The binder covers a mostly helical surface of the phosphorylated carbohydrates phosphatase TM_1254 from Eubacteriales, where small hydrophobic side chains and aromatic rings lie among many acidic residues and a few basic ones.

Target sequence, possibly one domain of the protein: MQNFKGAIFDMDGTLLDSMPVWKRLTQRYLAQFDVHITDADYAVCEGFSQPQVAEYFLKRYPNLPLTRQQMLDGMDEMITSRYESIAKPKDGVLDFLESLRARGVKMAIATLTARRHAEKALIDRDMMKYFEFMLTIEDVGVPKYEPDIYLEAAKRLGLTAGECMVFEDAPYAGVTAKKAGFALCGMAEPAYAEGEDTLRQVSDMFVEHSFAELAGKL

Starting binder sequence: GITAKELKEGFLKELSKYFSPEVVEKIKESFDKIVAKSGDSPDDVNKALAKMILIVKFFVAENGLSSQTRFDILKNLMVVYDELKAQ

Predicted starting complex, target first:
């Protein structure tokens, strides 16, 4: 059983089954302008800041009749209530969080989702109570290509990177966390199916379907 | 349409602007596996494209590049793809 004192969780695709929601809403937004994004577009943008996402789509689809700010505002407006209302907890996650709480493991969230959306989603699902705090892109100012969000989470928990496990579904983010000295539990996520082997390769533990698979292993 | 091999060659040329020859060779090894398993239908090339993007994201994360350079690399790969399609 791996012994760690802190657990740092990604939210989308890790705590919440929200990746299909994000993809679907983004496709719906851009379809209003007759832009039909591809899996490659989605793969490129995952991990970008929201301004970078806007810059990418405006460059790639130059006929979009939007400024960067109009795109940022329009995507935020469309996504907000649907994300918060339809993203369900990942299978087995609630029992797993309770088991970690019972063992005294300190827990935090590290997410690129804006605070107001992420907080409401977790509060509405009675999940916020497990976490000491949430760090978002707004707190660290850099995407998960840099380890800053994970290192800051460990610091606020009063722990070193080596004392913490990061839970992630995005292969690039998992590599970032592992390179920074964290233990890594990778999560299968259909949105990252093409990169799943890469995530498995760098992970110390891997969840295929349900957090219940971790019972007796941590 | 373009082939998965043409996509690979265009991507490697662009990536050589950002990575050492040693890193580009490692990326090429991964791309070669993708091309070997790919057909050349538009659907096959789209799947190869997505896989190549994920491979590049892995190497971007490993090599400590600035946030702006990472954005530029990934954005510019899609520009290369668009240019190849327009031929």
């Amino acid at each position: 059983m791996q012994n760690f004192k802190g657990a740092i969780f990604d939210m989308d695709g890790t705590l919440l089954d929200s990746m299909p929601v994000w993809k679907r809403l983004t496709q719906r937004y851009l379809a209003q302008f007759d832009v039909h994004i591809t899996d490659a577009d989605y793969a490129v943008c995952e991990g970008f800041s929201q301004p970078q996402v806007a810059e990418y789509f405006l460059k790639r689809y130059p006929n979009l009749p939007l400024t960067r700010q109009q795109m940022l505002d329009g995507m935020d407006e469309m996504i907000t209530s649907r994300y918060e209302s339809i993203a369900k907890p990942k299978d087995g996650v609630l029992d797993f969080l309770e088991s970690l709480r019972a063992r005294g493991v300190k827990m935090a969230i590290a997410t690129l989702t804006a605070r107001r959306h992420a907080e409401k989603a977790l509060i509405d699902r009675d999940m916020m109570k497990y976490f000491e705090f949430m760090l978002t892109i707004e707190d660290v100012g850099v995407p998960k290509y840099e380890p800053d969000i994970y290192l800051e989470a460990a610091k606020r928990l009063g722990l070193t990177a080596g004392e913490c496990m990061v839970f992630e579904d995005a292969p690039y983010a998992g590599v970032t966390a592992k390179k920074a000295g964290f233990a890594l539990c990778g999560m299968a996520e259909p949105a990252y199916a093409e990169g799943e082997d890469t995530l498995r390769q760098v992970s110390d533990m891997f969840v295929e379907h349900s957090f219940a698979e971790l019972a007796g292993k941590l | 349409g373009i082939t998965a091999k043409e996509l690979k060659e265009g991507f490697l040329k662009e990536l050589s602007k950002y990575f050492s020859p040693e890193v580009v060779e490692k990326i090429k090894e991964s791309f070669d596996k993708i091309v070997a398993k790919s057909g050349d239908s538009p659907d096959d090339v789209n799947k190869a494209l997505a896989k190549m993007i994920l491979i590049v994201k892995f190497f971007v994360a490993e090599n400590g590049l600035s946030s702006q350079t990472r954005f530029d690399i990934l954005k510019n790969l899609m520009v290369v793809y668009d240019e190849l399609k327009a031929q």

The binder is an 87-residue miniprotein that meets the target through its third and fourth helices. Every structure and every change in binding described here comes from computation, not measurement. Each mutant carries one replacement in the binder and is compared with the template, meaning the best design up to that point.

Phe58→Ile changes a helix 3 residue whose ring rests on target Val175 and Thr198. The replacement is predicted to improve binding, and this mutant becomes the template. Isoleucine keeps Thr198 and trades Val175 for target Pro171, while binder Ile34 and Ile55 take over from Leu54 against target Glu194. A more compact hydrophobic group probably lets this region seat better.

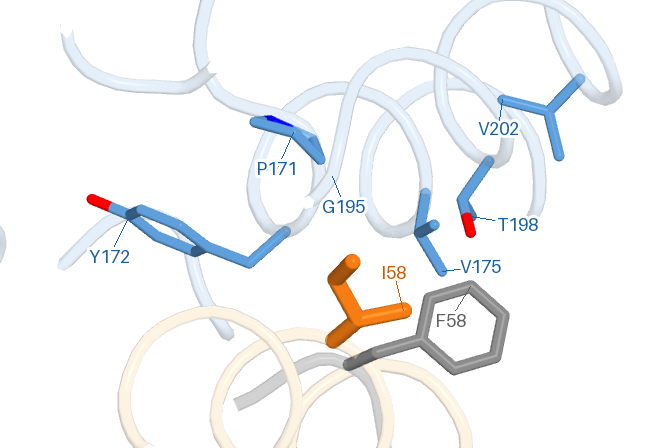
Phe58→Ile, with the old side chain gray, the new one orange, and target residues, including Pro171, Val175 and Thr198, blue. Only one of the repeated predictions is pictured each time, with dashes for its possible hydrogen bonds; the description keeps to bonds found in a majority of the models.

Ala61→Met lengthens a helix 3 residue that touches target Tyr145, Tyr172 and Val175 and hydrogen-bonds through its backbone to Lys179. Predicted affinity decreases, so alanine stays. Methionine holds on to Val175 alone, which suggests that a long side chain has too little room here and props the helix away.

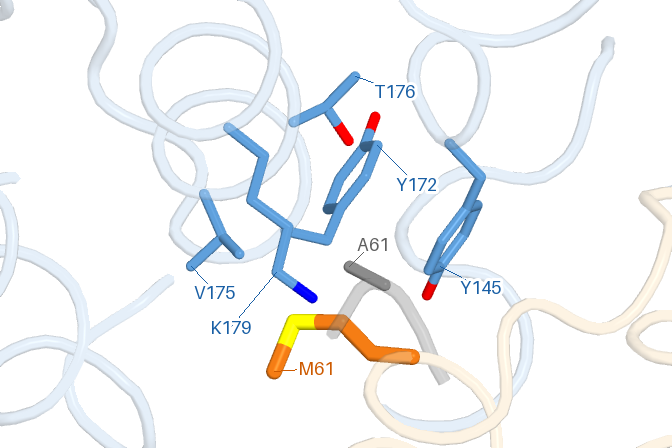
Ala61→Met among target Tyr145, Tyr172, Val175 and Lys179.

Lys51→Ala trims a helix 3 side chain lying against target Glu194. Predicted binding is about the same, and the template is kept. Alanine still touches the glutamate, so the lysine's length and charge seem to add little.

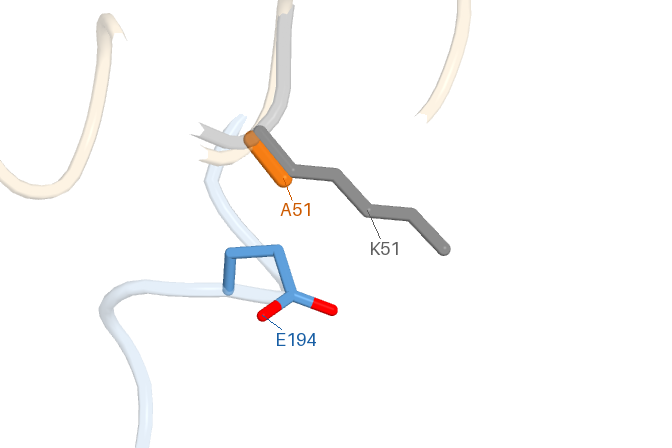
Lys51→Ala beside target Glu194.

Ser30→Arg sits in helix 2, where the serine makes no lasting contact with the target. It is expected to enhance affinity and joins Ile58 in the template. The arginine forms a salt bridge with target Asp197 and a hydrogen bond to Thr198, and binder Ile53 picks up target Ala40. The likely advantage is reach, since a long cationic side chain can get to an acidic patch that is too distant for serine.

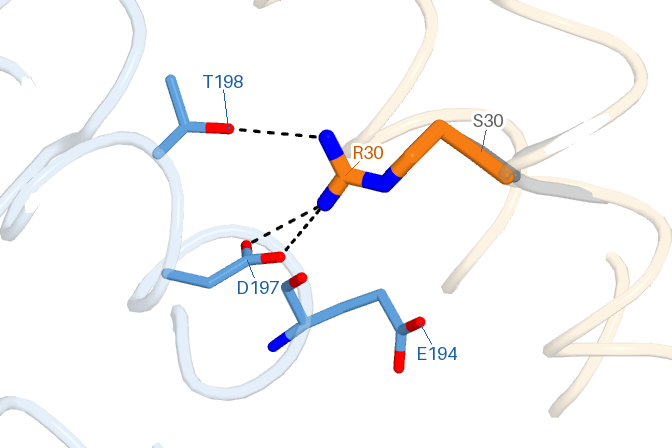
Ser30→Arg with target Glu194, Asp197 and Thr198.

Lys13→Glu reverses a charge in helix 1, at a position with no regular partner on the target. Predicted affinity hardly moves, and the replacement is not carried forward. The glutamate finds no partner either, as one would expect away from the interface.

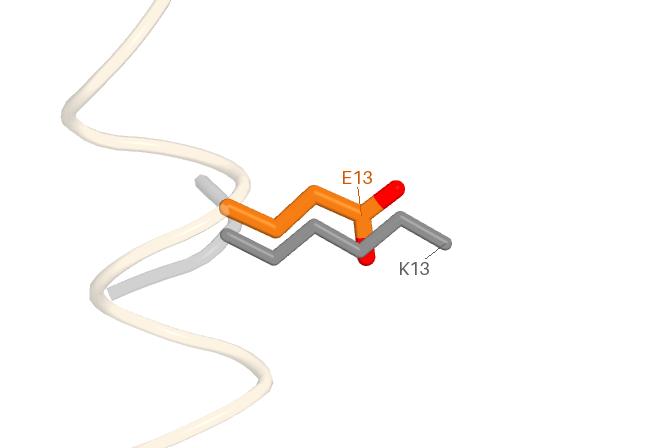
Lys13→Glu, with no target residue near enough to draw.

Lys57→Tyr alters a helix 3 residue that hydrogen-bonds to the backbone of target Ala43 and Glu46, pairs with the Glu46 carboxylate, and lies along Tyr145 and Tyr172. The mutant is far inferior by the score and is set aside. Tyrosine still touches both target rings, but the salt bridge disappears and the hydrogen bonds move to the backbone of target Val44 and Gly47. A rigid, neutral ring is apparently a poor substitute for a flexible chain that delivers an ammonium group to backbone carbonyls.

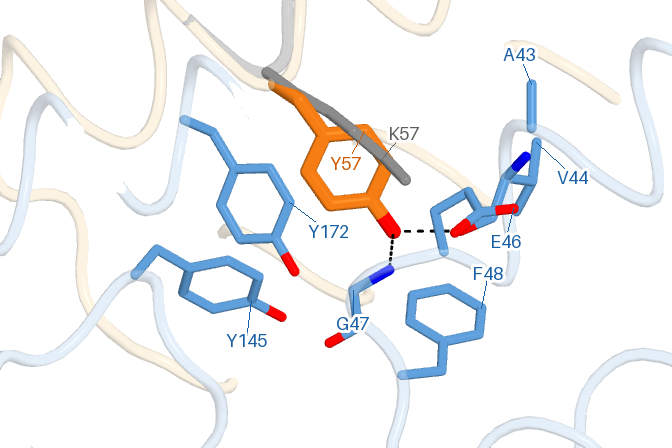
Lys57→Tyr with target Ala43, Val44, Glu46, Gly47, Tyr145 and Tyr172.

In helix 4, Met78→Lys puts a charge where methionine nestles against target Ala40, Val44 and Tyr56. This is predicted to weaken binding, so methionine remains. Lysine keeps Tyr56 and gains a salt bridge to target Asp41, but it leaves Ala40 and Val44 and sits near the positive target Arg60. Lost hydrophobic packing and repulsion probably outweigh the new ion pair.

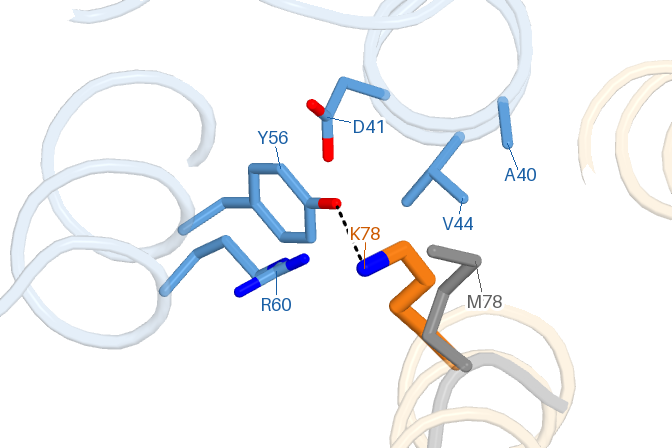
Met78→Lys among target Ala40, Asp41, Val44, Tyr56 and Arg60.

Ile53→Val removes one carbon from a helix 3 side chain in contact with target Ala40, Ala43 and Val44. The mutant is roughly level by the score, and the template keeps isoleucine. Valine retains Ala43 and Val44, so the contact with Ala40 looks dispensable at this position.

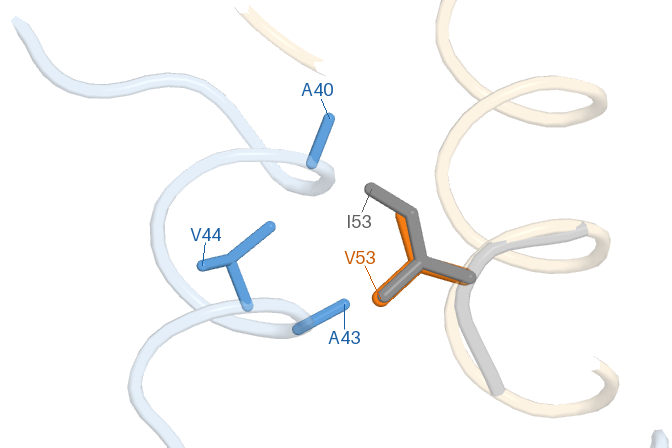
Ile53→Val facing target Ala40, Ala43 and Val44.

Ile58→Tyr brings a ring back to the site where isoleucine meets target Pro171 and Thr198. It is expected to reduce affinity and is dropped. Tyrosine has no persistent target contact, and binder Arg30 loses its salt bridge to target Asp197, although helix 4 gains some contacts. Taken with the phenylalanine comparison, this suggests that an aromatic ring fits awkwardly here and shifts the binder.

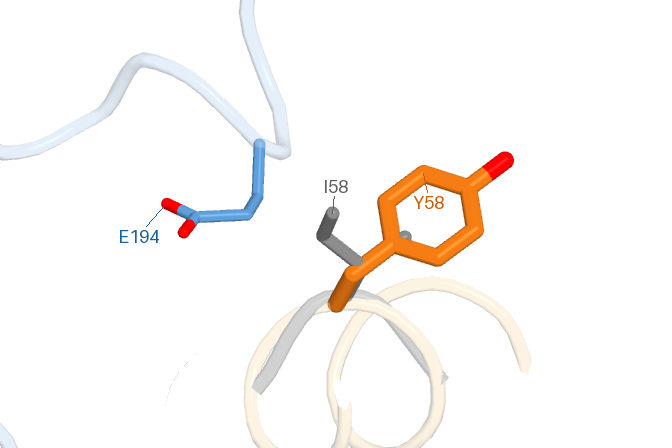
Ile58→Tyr near target Glu194, with the old binder superimposed on the new pose.

Ile58→Thr offers the same target pair, Pro171 and Thr198, a smaller branched side chain with a hydroxyl. Predicted affinity falls, and isoleucine stays. Threonine touches both residues, yet binder Arg30 loses its salt bridge and binder Ile34 comes away from target Glu194. Branching alone seems insufficient, and isoleucine's nonpolar bulk may help hold neighboring helix 2 in position.

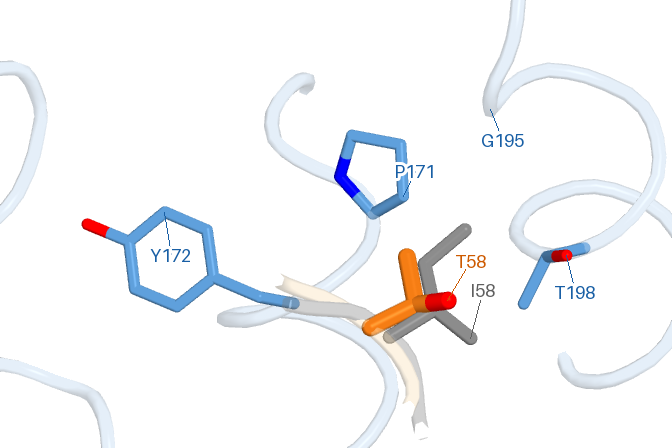
Ile58→Thr with target Pro171, Tyr172, Gly195 and Thr198.

Lys57→Ile places a pure hydrocarbon where lysine bonds to target Ala43 and Glu46 and leans on Tyr145 and Tyr172. The replacement is predicted to impair binding and is not kept. Isoleucine touches Glu46 and both tyrosines, but its side chain can form neither hydrogen bonds nor a salt bridge. Packing therefore appears to be only part of the lysine's job.

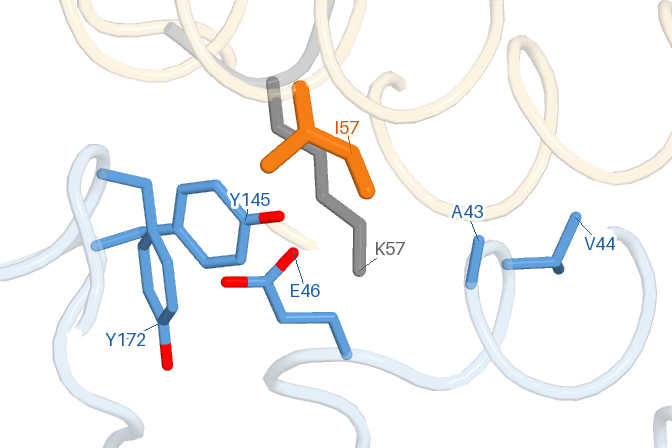
Lys57→Ile among target Ala43, Glu46, Tyr145 and Tyr172.

Lys57→Glu reverses the charge that faces the backbone of target Ala43 and Glu46 and the Glu46 side chain. This mutant is inferior by the score, so lysine is retained. Glutamate engages only target Tyr145, through packing and a hydrogen bond. A carboxylate cannot donate hydrogen bonds to carbonyls and is presumably repelled by Glu46.

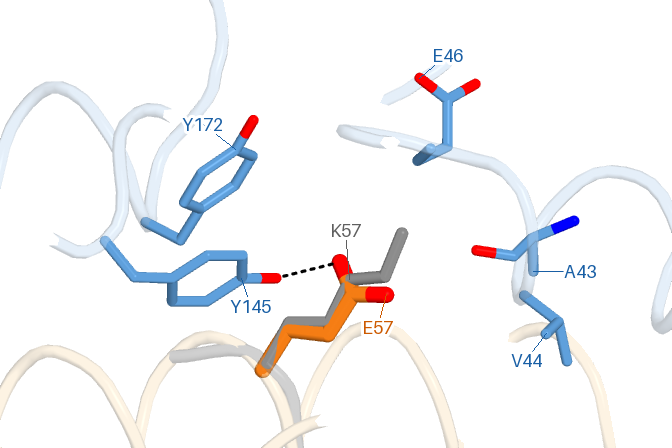
Lys57→Glu with target Ala43, Val44, Glu46, Tyr145 and Tyr172.

Lys51→Arg keeps the positive charge of the side chain resting on target Glu194. There is no appreciable change in predicted affinity, and the template stands. Arginine adds a salt bridge to Glu194, but that pair may gain little over the interactions both groups can make with water.

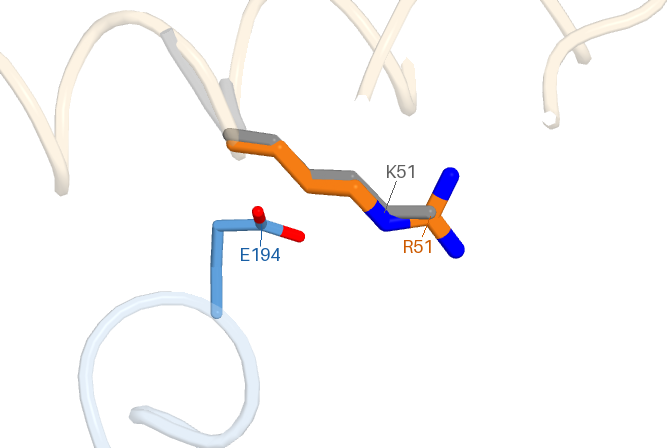
Lys51→Arg next to target Glu194.

Glu62→Lys flips the charge of a helix 3 residue whose backbone hydrogen-bonds to target Lys179. Binding is predicted to stay much as it was, and glutamate remains. The hydrogen bond survives, which makes sense for a contact that does not use the side chain.

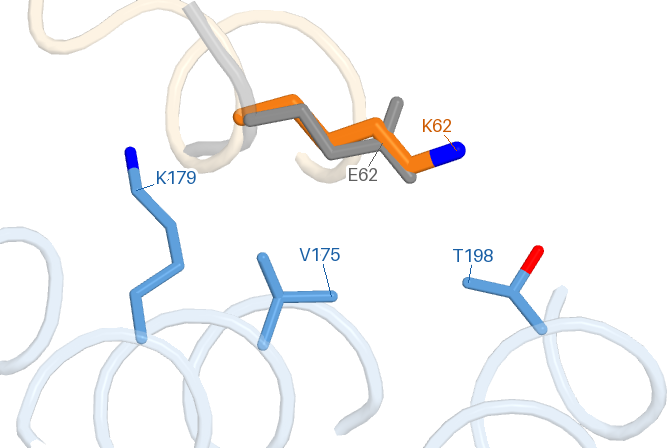
Glu62→Lys near target Val175, Lys179 and Thr198.

Ala61→Leu adds bulk where alanine fits against target Tyr145, Tyr172 and Val175, its backbone bonded to Lys179. Predicted affinity decreases sharply, and the mutant is discarded. Leucine keeps Tyr172 and Val175 but loses Tyr145 and Lys179, and binder Arg30 parts from target Asp197 and Thr198. As with methionine, crowding is the likely cause, with effects extending to helix 2.

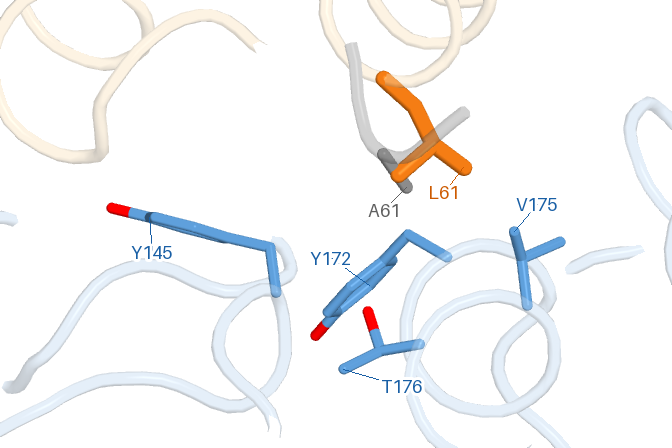
Ala61→Leu among target Tyr145, Tyr172, Val175 and Thr176.

Lys51→Ala again shortens the side chain on target Glu194, now in the template that carries Arg30. The two designs are about even by the score, so lysine stays. Alanine maintains the contact, and the similar results for alanine, lysine and arginine point to a tolerant position.

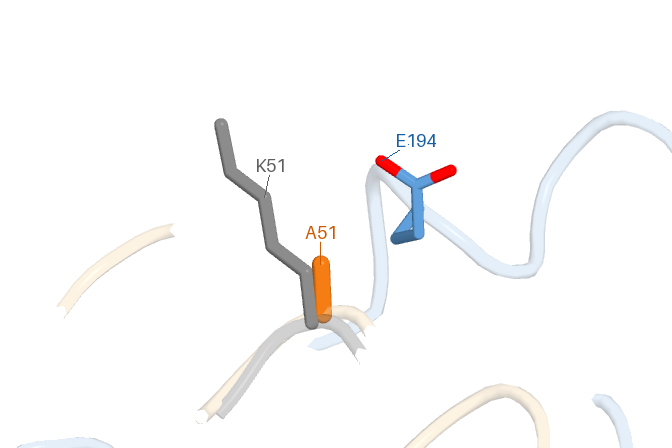
Lys51→Ala and target Glu194 in close-up.

Arg70→Ala cuts back a helix 4 residue that lies on target Tyr145 and forms a salt bridge with Glu146. The replacement is predicted to strengthen binding greatly, and the mutant becomes the template. Alanine touches target Phe48 and Tyr145. Nearby, binder Ser67 now settles against target Pro143 and Tyr145 and hydrogen-bonds through its backbone to Glu146. The arginine may have acted as a spacer, with its salt bridge worth less than a close approach of helix 4 to this target loop.

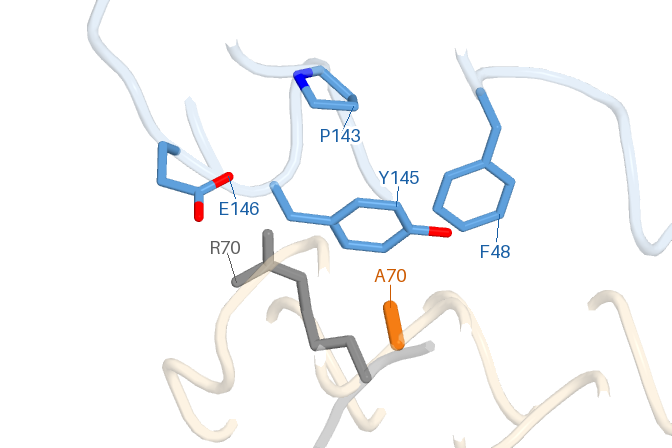
Arg70→Ala with target Phe48, Pro143, Tyr145 and Glu146.

The best design overall is Ser30→Arg/Phe58→Ile/Arg70→Ala. It is far superior to the starting binder by the score, and its interface is modelled with confidence.

Final binder sequence: GITAKELKEGFLKELSKYFSPEVVEKIKERFDKIVAKSGDSPDDVNKALAKMILIVKIFVAENGLSSQTAFDILKNLMVVYDELKAQ

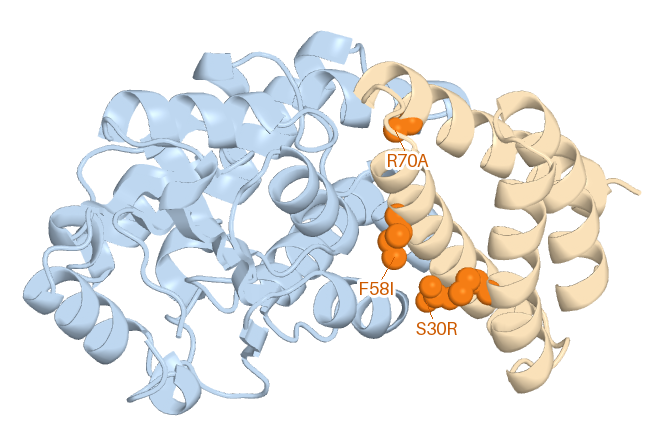
The whole final complex, with the target pale blue, the binder pale orange, and binder Arg30, Ile58 and Ala70 side chains as orange spheres.

For this target, the predictions favor a closely seated helix 3 with lysine at binder position 57, where it can hydrogen-bond to the backbone of target Ala43 and Glu46 while lying against Tyr145 and Tyr172. Aromatic, aliphatic and acidic substitutes all rank lower. Binder position 58 does best with a medium-sized aliphatic side chain against target Pro171 and Thr198, ahead of a ring or a small polar group. Alanine is favored at binder positions 61 and 70, both facing target aromatics, and arginine at position 30 extends the interface from helix 2 to target Asp197 and Thr198.

In helix 4, binder Phe71, Leu74 and Met78 cover the hydrophobic patch around target Val44, Phe48 and Tyr56, while binder Lys75 and Asp82 pair with target Glu55 and Arg60. Of these, only Met78 is varied, and methionine is preferred to lysine. Binder positions 13, 51, 53 and 62 tolerate the replacements tried. The predictions argue against bulk at position 61 and against choosing a side chain for its salt bridge alone: such a pair accompanies a predicted gain at position 30, no change at 51, and the weaker predicted binder at both 70 and 78.